Reading a designed interface: a small helical binder against a MORN repeat protein

The target is a MORN repeat protein from Neisseriaceae, and the sequence shown may be only one domain of it. The binder is a minibinder of 93 residues.

Target sequence: MKKYLFLLINFYIASAWAQQLNHQGCAYQGDVVQNKPHGKGVLTCPDGRIYTGDFVRGEFEGQGQYIVPNQHGILITPFGMNSDKLKNMVLVGHFSRGMAHGKFKVYQDGNYLFNFTFHQGIARDMKLAK

Starting binder sequence: DKEKLEKELKNIISYQKIRDEILKAVEKDPEKEKELIKLAEKFAKKYGVKPPKKSDTLEGVLEDLYNFVEDKPDEEAKDFIVDMKKELKKILQ

Predicted structure:
């Protein structure tokens, strides 16, 4: 029992260090290069936005998951739109230089509802899931 | 209702394309701003959009029209979008 407590304490301390990186007013936990998010990580913002995925030099890049907050949902960057109709939805897709690009699957409560098509952070189209 | 949500989101996407086109046009040619404000106000009056007390800026009127599109049923929002896109093309030629 003491053996597991010691291991848990050391693991917890390491996790607490990762929580200290502030990135653009949000809490970042993950891989870091030159004091910037780089690699895999989680960005949690005070307004309830959460990004989980890849970063390059502090920007969303590659595959990622973006959670829209339950309150006044703001999708400005990286999606260039803002709508209360998207509250509690999860957008999954590809990011390039901080902006959504290509097809995004949109989920609510784990159910795949529809997809968006983005071009450099601007929604161009949407279609219901088959 | 999935089909209702789809229609509503498509109208929002279409309006945001119009808004972004207007804002880009003013960035390129600031002299068009007054004409584009008049266009936006014309559409606010035509569709019964309640103006805010001090909505005399382009961005302010565009925000009021966004709220109209978000709140309105599919067919009314569609008619607005088609009509506004047509008039915008005349201004930007």
């Amino acid at each position: 029992m003491k053996k597991y407590l010691f291991l848990l304490i050391n693991f917890y301390i390491a996790s607490a260090w990762a929580q200290q990186l502030n990135h653009q007013g949000c809490a970042y936990q993950g891989d870091v290069v030159q004091n910037k998010p780089h690699g895999k990580g989680v960005l949690t913002c005070p307004d309830g936005r959460i990004y989980t995925g890849d970063f390059v030099r502090g920007e969303f890049e590659g595959q990622g998951q973006y959670i829209v907050p339950n309150q006044h949902g703001i999708l400005i960057t990286p999606f260039g739109m803002n709508s209360d109709k998207l509250k509690n939805m999860v957008l999954v897709g590809h990011f390039s230089r901080g902006m959504a690009h290509g097809k995004f699957k949109v989920y609510q409560d784990g159910n795949y509802l529809f997809n968006f098509t983005f071009h450099q952070g601007i929604a161009r189209d949407m279609k219901l899931a088959k | 209702d999935k089909e209702k949500l789809e229609k509503e989101l498509k109208n929002i996407i279409s309006y945001q394309k119009i808004r972004d086109e207007i804002l880009k046009a003013v960035e390129k040619d600031p002299e068009k701003e007054k004409e584009l404000i008049k266009l936006a106000e014309k559409f606010a009056k035509k569709y019964g959009v309640k103006p805010p007390k001090k909505s005399d800026t382009l961005e302010g009127v565009l925000e009021d029209l966004y709220n109209f599109v978000e709140d309105k049923p599919d067919e009314e929002a569609k008619d607005f979008i088609v009509d506004m896109k047509k008039e915008l093309k005349k201004i930007l030629q």

Every structure and every outcome described here was computed; nothing was measured in the lab, so whether any of these designs really binds is unknown.

The site on the target combines three surfaces. Strands supply a greasy patch, with Leu113, Phe114, Phe116, Ile122, Met126 and Leu128, along with the charged Arg124. A short helix contributes Asp84, Lys85 and Leu86, and a neighboring loop contributes Gly80, Met81, Asn82 and Ser83. In the starting design, the binder's helix 1 covered most of this. Its Leu9 and Ile13 lay against the greasy patch, Glu8 formed a salt bridge with target Lys85, and the side chain of Lys17 hydrogen-bonded to the backbone of target Arg124. From helix 3, Tyr66 and Glu70 reached the loop and the start of the target's helix. Each design below changed the best design so far, which at first was the starting design.

The first design carried Glu6Ile + Ile13Tyr, both on helix 1. It was predicted to bind worse than the start, which stayed the best design so far. Glu6 had touched target Met126 and Leu128; Ile6 touched Phe114, Met126 and Lys127. Tyr13 kept Ala123, Arg124 and Met126 but lost Phe116 and Asp125, and nearby Lys17 lost its contacts with Arg124. Perhaps the bulkier, partly polar tyrosine suited this spot less well than isoleucine, though the two edits cannot be separated.

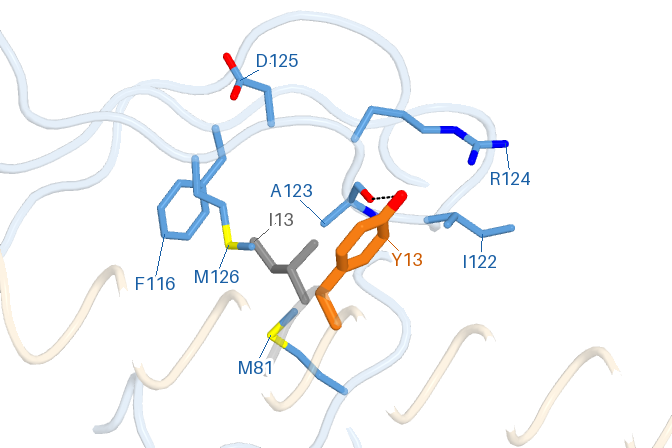
Ile13Tyr, with the old side chain in gray, the new one in orange and target residues, including Phe116, Ala123, Arg124 and Met126, in blue. In every panel, a dashed line is a polar contact in that particular model; some don't hold up in repeat predictions, and the text doesn't count them.

Next came Leu9Val + Lys10Leu, neighbors on helix 1. This design was also predicted to bind worse than the start, so neither edit was kept. Val9 touched the same target residues as Leu9 had (Leu86, Phe114, Phe116 and Met126), and Leu10 stayed on Met126 as Lys10 had. The salt bridge between binder Glu8 and target Lys85 disappeared. Valine is smaller than leucine and may have filled the greasy patch less fully.

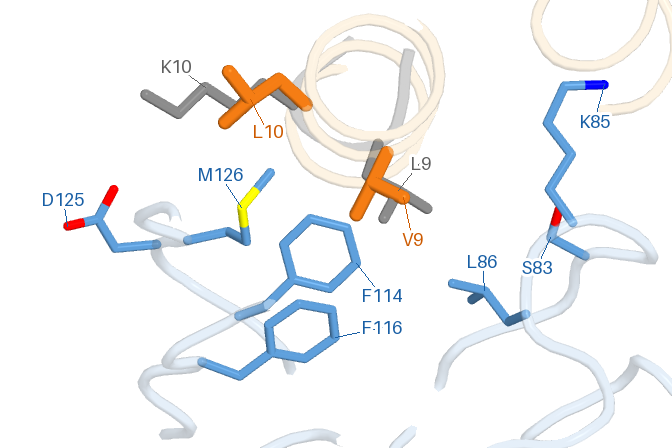
Leu9Val and Lys10Leu beside target residues Leu86, Phe114, Phe116 and Met126.

Ile37Leu + Ala40Leu moved attention to helix 2, which does not face the target. The design was predicted to bind better than the start and became the best design so far, with both edits carried forward. Neither position touched the target before or after, and Glu70 even lost hydrogen bonds to Ser83 and to the backbone of Asp84. The contacts therefore don't explain the gain; it may have come through packing within the binder itself.

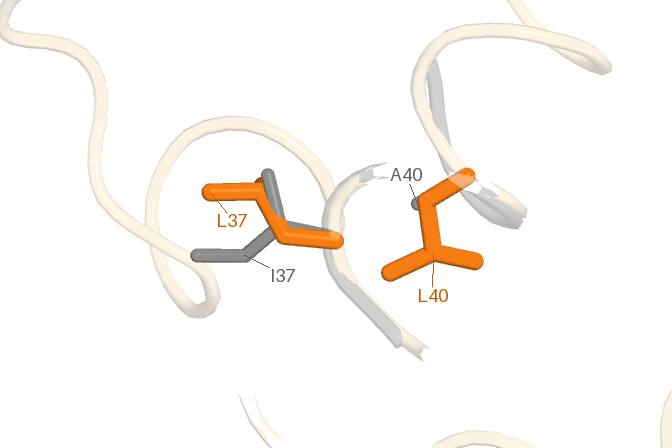
Ile37Leu and Ala40Leu on helix 2, with the old binder laid over the new pose and no target residue close enough to draw.

On that background, the next design made three edits: Lys17Tyr + Arg19Met on helix 1 and Glu70Arg on helix 3. It was predicted to bind worse, and the best design so far did not change. Tyr17 still lay on target Arg124 but lost the hydrogen bond to its backbone. Arg19 had only grazed Ile122, and Met19 touched nothing. Glu70 had hydrogen-bonded to Asn82 and lain against Asp84 and Lys85, whereas Arg70 merely brushed Asn82 and Lys85. A likely contributor is charge: arginine put a second positive group near target Lys85, where glutamate had offered a negative one.

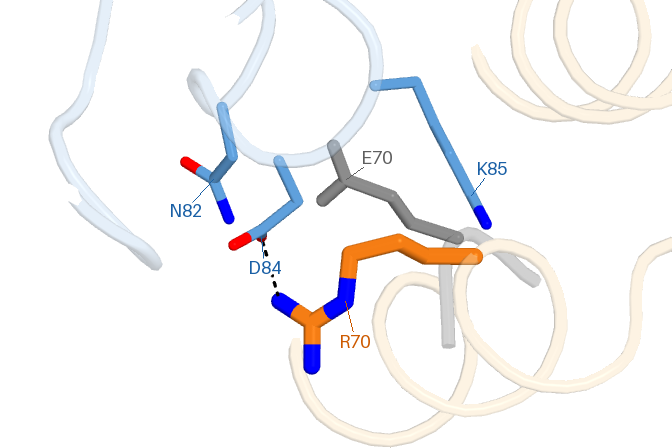
Glu70Arg near target residues Asn82, Asp84 and Lys85.

Asp20Tyr + Tyr66Arg + Glu70Asn followed, and this design too was predicted to bind worse than the best so far, so it was set aside. Tyr20 kept the contact with target Ile122 but lost Asp20's salt bridge with Arg124. Arg66 kept the side-chain hydrogen bond to the backbone of Asn82 and lay against that residue as well. Asn70 hydrogen-bonded to Ser83 and Asp84, yet gave up the packing Glu70 had made on Asn82, Asp84 and Lys85. Removing two negative charges close to Arg124 and Lys85 may have cost more than the new contacts returned.

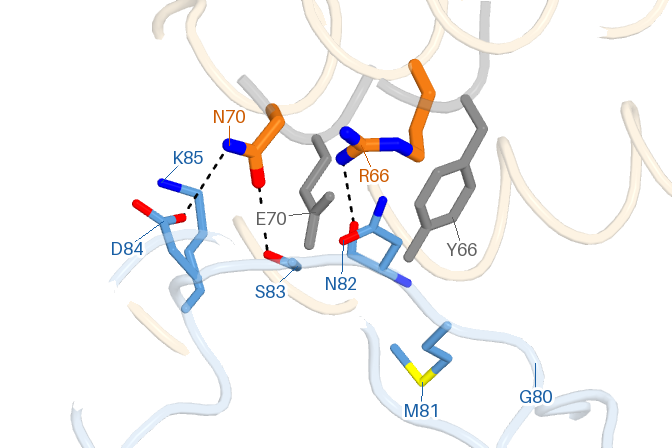
Tyr66Arg and Glu70Asn around target residues Asn82, Ser83, Asp84 and Lys85.

Another triple edit was Lys2Glu + Leu5Ile + Tyr66Ile. It was predicted to bind far worse, and the model settled on no reliable placement for the binder, so the new contacts cannot be described. Before the change, Lys2 lay on target Leu113 and Leu128, Leu5 on Lys85, and the side chain of Tyr66 hydrogen-bonded to the backbone of Asn82. An isoleucine side chain cannot make that hydrogen bond, which may be part of the reason. The best design so far stood.

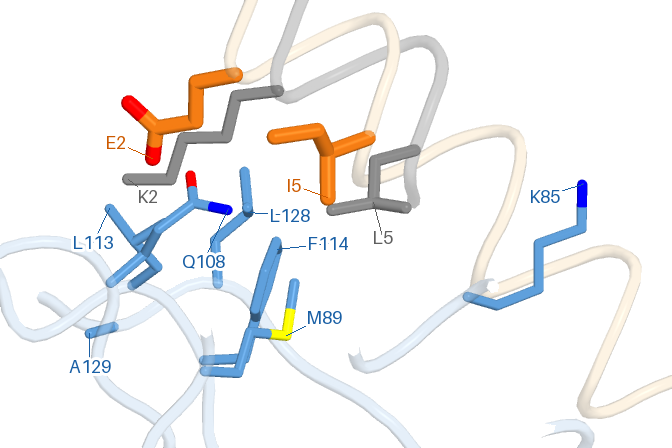
Lys2Glu and Leu5Ile with target residues Lys85, Leu113, Phe114 and Leu128.

Glu6Ile + Leu9Ile + Arg19Asn, all on helix 1, came next. This design was predicted to bind far worse, again without a trustworthy pose, and was dropped. Leu9 had been the most connected of the three, touching target Lys85, Leu86, Phe114, Phe116 and Met126; Glu6 had rested on Met126 and Leu128, and Arg19 had only grazed Ile122. With no dependable new contacts to compare, the cause stays open.

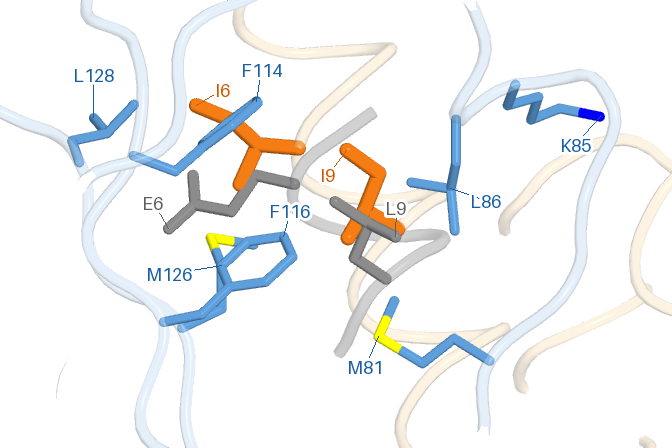
Glu6Ile and Leu9Ile facing target residues Leu86, Phe114, Phe116, Met126 and Leu128.

Leu9Trp + Asn67Ser paired helix 1 with helix 3. The design was predicted to bind worse than the best so far, which remained in place. Trp9 reached Met81 and hydrogen-bonded to the backbone of target Lys85, but lost Phe114 and Met126. Around it, Leu5 and Glu8 let go of Lys85, and Ile13 let go of Phe116. Asn67 had hydrogen-bonded to target Asn82; Ser67 touched nothing. Tryptophan is much larger than leucine and may have pushed its neighbors out of place.

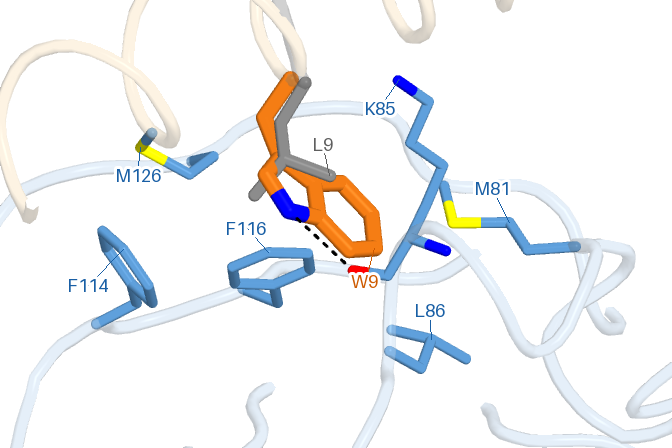
Leu9Trp among target residues Met81, Lys85, Leu86, Phe114, Phe116 and Met126.

With Glu6Gln + Asn67Val, the design was once more predicted to bind worse, and the best design so far was kept. Gln6 held on to target Met126 and Leu128 and added Phe114. Val67 lost the hydrogen bond to Asn82, as a nonpolar side chain must. Leu9 also lost Lys85 and Leu86, while Leu5 gained Met89 and Phe114. The missing hydrogen bond is one plausible reason, but Glu6Gln may have contributed.

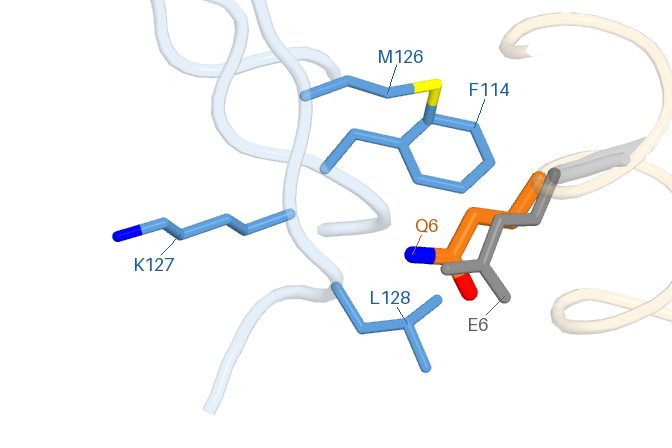
Glu6Gln near target residues Phe114, Met126, Lys127 and Leu128.

Gln16Ser + Lys17Gln + Tyr66Asn changed two positions on helix 1 and one on helix 3. This design was predicted to bind better and became the best design so far, so all three edits were carried forward with the two leucines. Ser16 kept the side-chain hydrogen bond to the backbone of target Gly80 but gave up Ile122. Gln17 hydrogen-bonded to the backbones of both Ala123 and Arg124, where Lys17 had reached only Arg124. Asn66 kept the bond to the backbone of Asn82 and lay against that residue too. Elsewhere, Leu9 lost Lys85 and Phe116. Replacing a positive lysine beside Arg124 with a neutral glutamine may have helped, though no design isolated it.

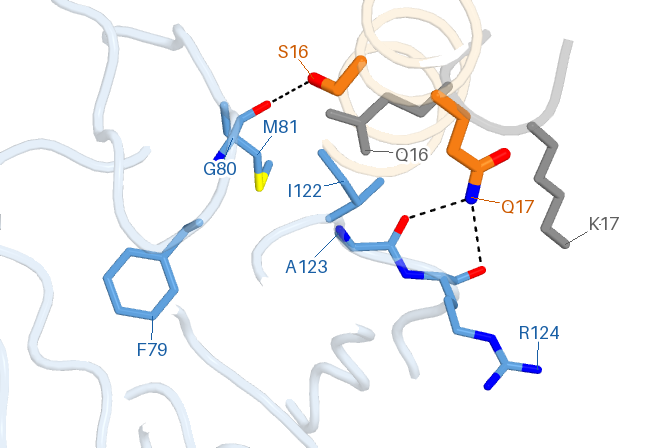
Gln16Ser and Lys17Gln beside target residues Gly80, Ile122, Ala123 and Arg124.

The next design held Ser14Ala + Glu63Asn. It was predicted to bind about as well as the best design so far, which was not replaced. Position 14 on helix 1 touched nothing in either form. On helix 3, Glu63 had only grazed target Gly73, while Asn63 hydrogen-bonded to Asn82. One extra polar contact at the edge evidently made little difference to the prediction.

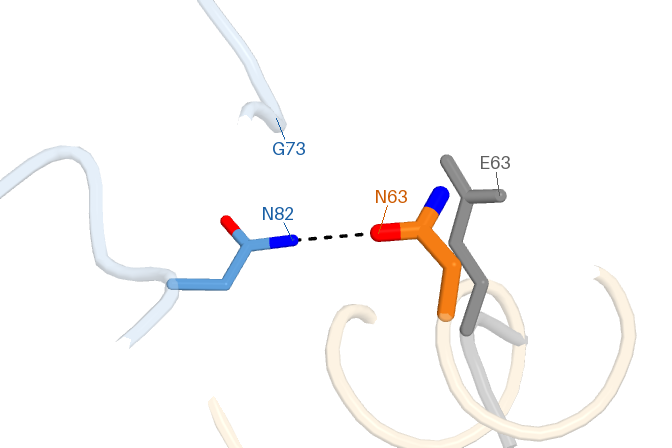
Glu63Asn with target residues Gly73 and Asn82.

Ser16Lys + Asp20Met was predicted to bind far worse, leaving the best design so far untouched. The contacts look respectable: Lys16 kept the hydrogen bond to the backbone of target Gly80 and added Met81, and Met20 touched both Ile122 and Arg124. Ile13, however, lost Met81. The pair added a positive charge and removed a negative one in the neighborhood of Arg124, which is a reasonable suspect.

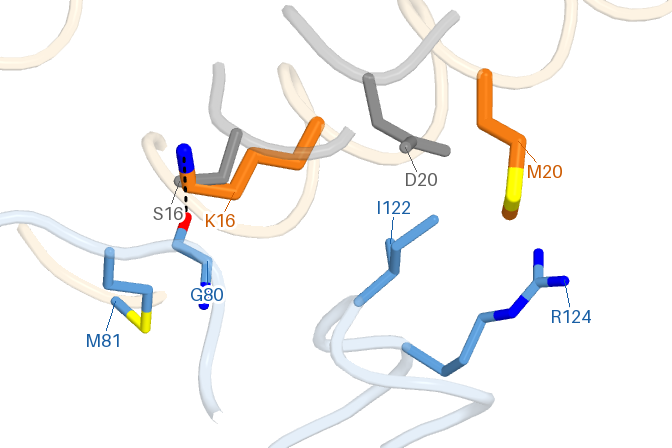
Ser16Lys and Asp20Met around target residues Gly80, Met81, Ile122 and Arg124.

Leu5Gln + Glu8Phe + Gln17Met, all on helix 1, gave a design predicted to bind far worse, and none of the three was kept. Gln5 hydrogen-bonded to target Gln108 and stayed on Phe114 but left Lys85. Phe8 covered Lys85 and Leu86. Met17 lay on Arg124 without the two backbone hydrogen bonds of Gln17, which its side chain is poorly suited to replace. That loss may have mattered, but the edits were not tested apart.

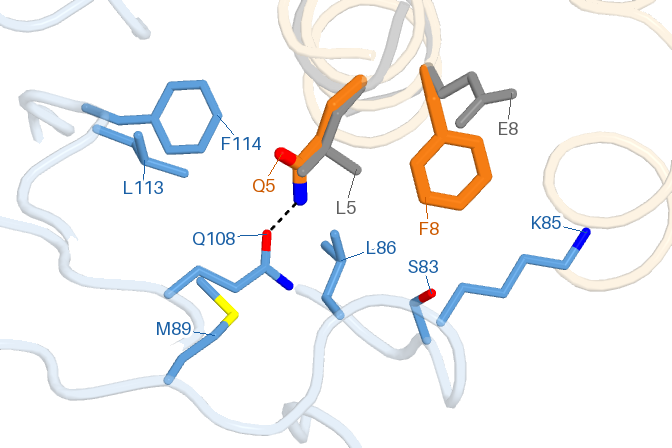
Leu5Gln and Glu8Phe near target residues Lys85, Leu86, Gln108 and Phe114.

Glu8Trp + Gln17Lys put a large aromatic residue at position 8 and returned position 17 to lysine. The design was predicted to bind far worse, and the best so far stayed. Trp8 spread over target Met81, Ser83, Lys85 and Leu86, but the whole binder shifted: Ser16 lost its bond to Gly80, and Lys17 only grazed Arg124. Like charges at Lys17 and Arg124 may have contributed.

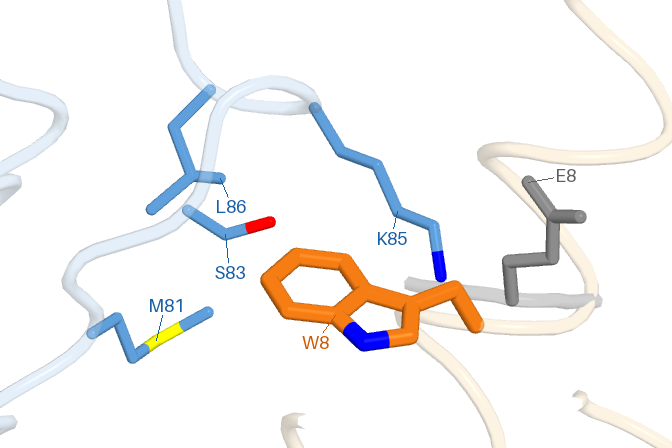
Glu8Trp over target residues Met81, Ser83, Lys85 and Leu86.

Lys2Glu + Gln17Gly + Glu70Gln was predicted to bind far worse as well, and was not adopted. Glu2 kept target Leu113 but lost Leu128, and Gly17, having no side chain to offer, touched nothing. Gln70 kept its hydrogen bonds to Ser83 and to the backbone of Asp84, but the salt bridge with Lys85 was gone, as was the hydrogen bond from the binder's own backbone to Lys85. Neutral glutamine cannot form a salt bridge, one likely part of the loss.

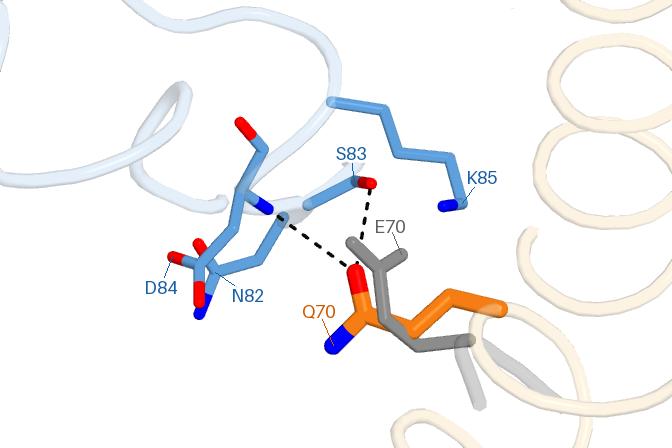
Glu70Gln facing target residues Asn82, Ser83, Asp84 and Lys85.

Glu8Tyr + Ile13Gln again altered helix 1. It was predicted to bind far worse, with no binding pose the model could support, and the best design so far was unchanged. Glu8 had lain on target Lys85, and Ile13 on Met81, Ala123 and Met126. Polar glutamine is a poor match for that largely greasy pocket, which may explain some of the drop.

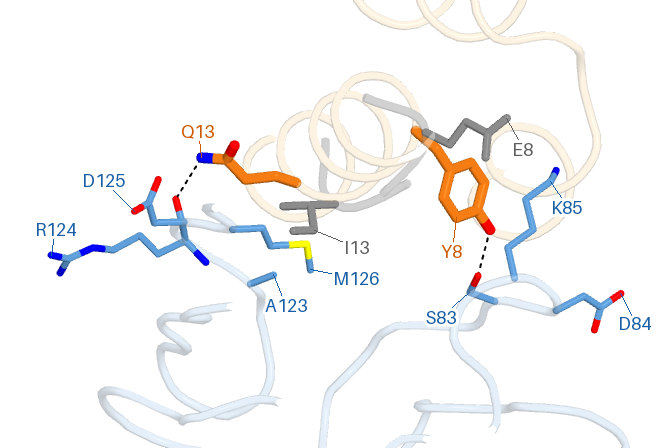
Glu8Tyr and Ile13Gln near target residues Lys85, Ala123, Arg124 and Met126.

The overall best was therefore the design with Gln16Ser + Lys17Gln + Ile37Leu + Ala40Leu + Tyr66Asn, predicted to bind far better than the start.

Best binder sequence: DKEKLEKELKNIISYSQIRDEILKAVEKDPEKEKELLKLLEKFAKKYGVKPPKKSDTLEGVLEDLNNFVEDKPDEEAKDFIVDMKKELKKILQ

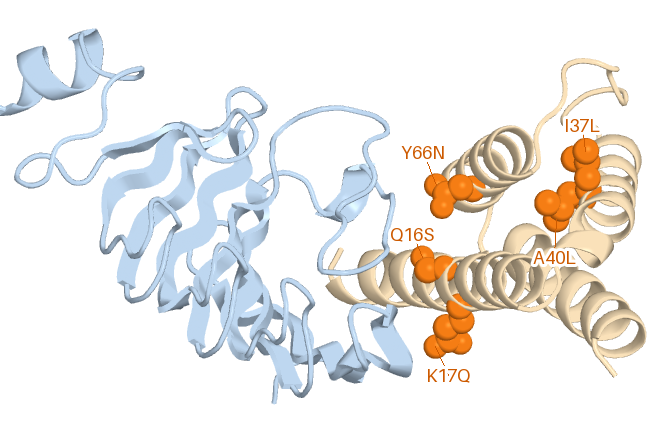
The whole complex, target in pale blue and binder in pale orange, with the side chains that differ from the start shown as orange spheres.

What does this target want from a binder? The predictions favor a helix whose greasy face, Leu5, Leu9, Ile12 and Ile13, meets target Phe114, Met126, Met81 and their surroundings. Position 9 favored leucine over valine, isoleucine and tryptophan, and position 13 favored isoleucine over tyrosine and glutamine. Around that core, they favor negative residues near the target's positive ones: Glu70 by Lys85, where arginine, asparagine and glutamine all fared worse, and Asp20 by Arg124. Glu8, also beside Lys85, was better left alone than made aromatic. At position 17, a neutral side chain able to hydrogen-bond to the strand backbone looked best, and at positions 16 and 66, small polar residues that reach the loop's backbone did well together with it. The predictions advise against extra positive charge near Arg124 and Lys85, and against trading good hydrogen bonds for bulk. Nearly all these edits were tried in combination, so each lesson about a single position is a lead to test, not a settled rule. The helix 2 leucines add a last reminder: a predicted gain can come from residues that never touch the target.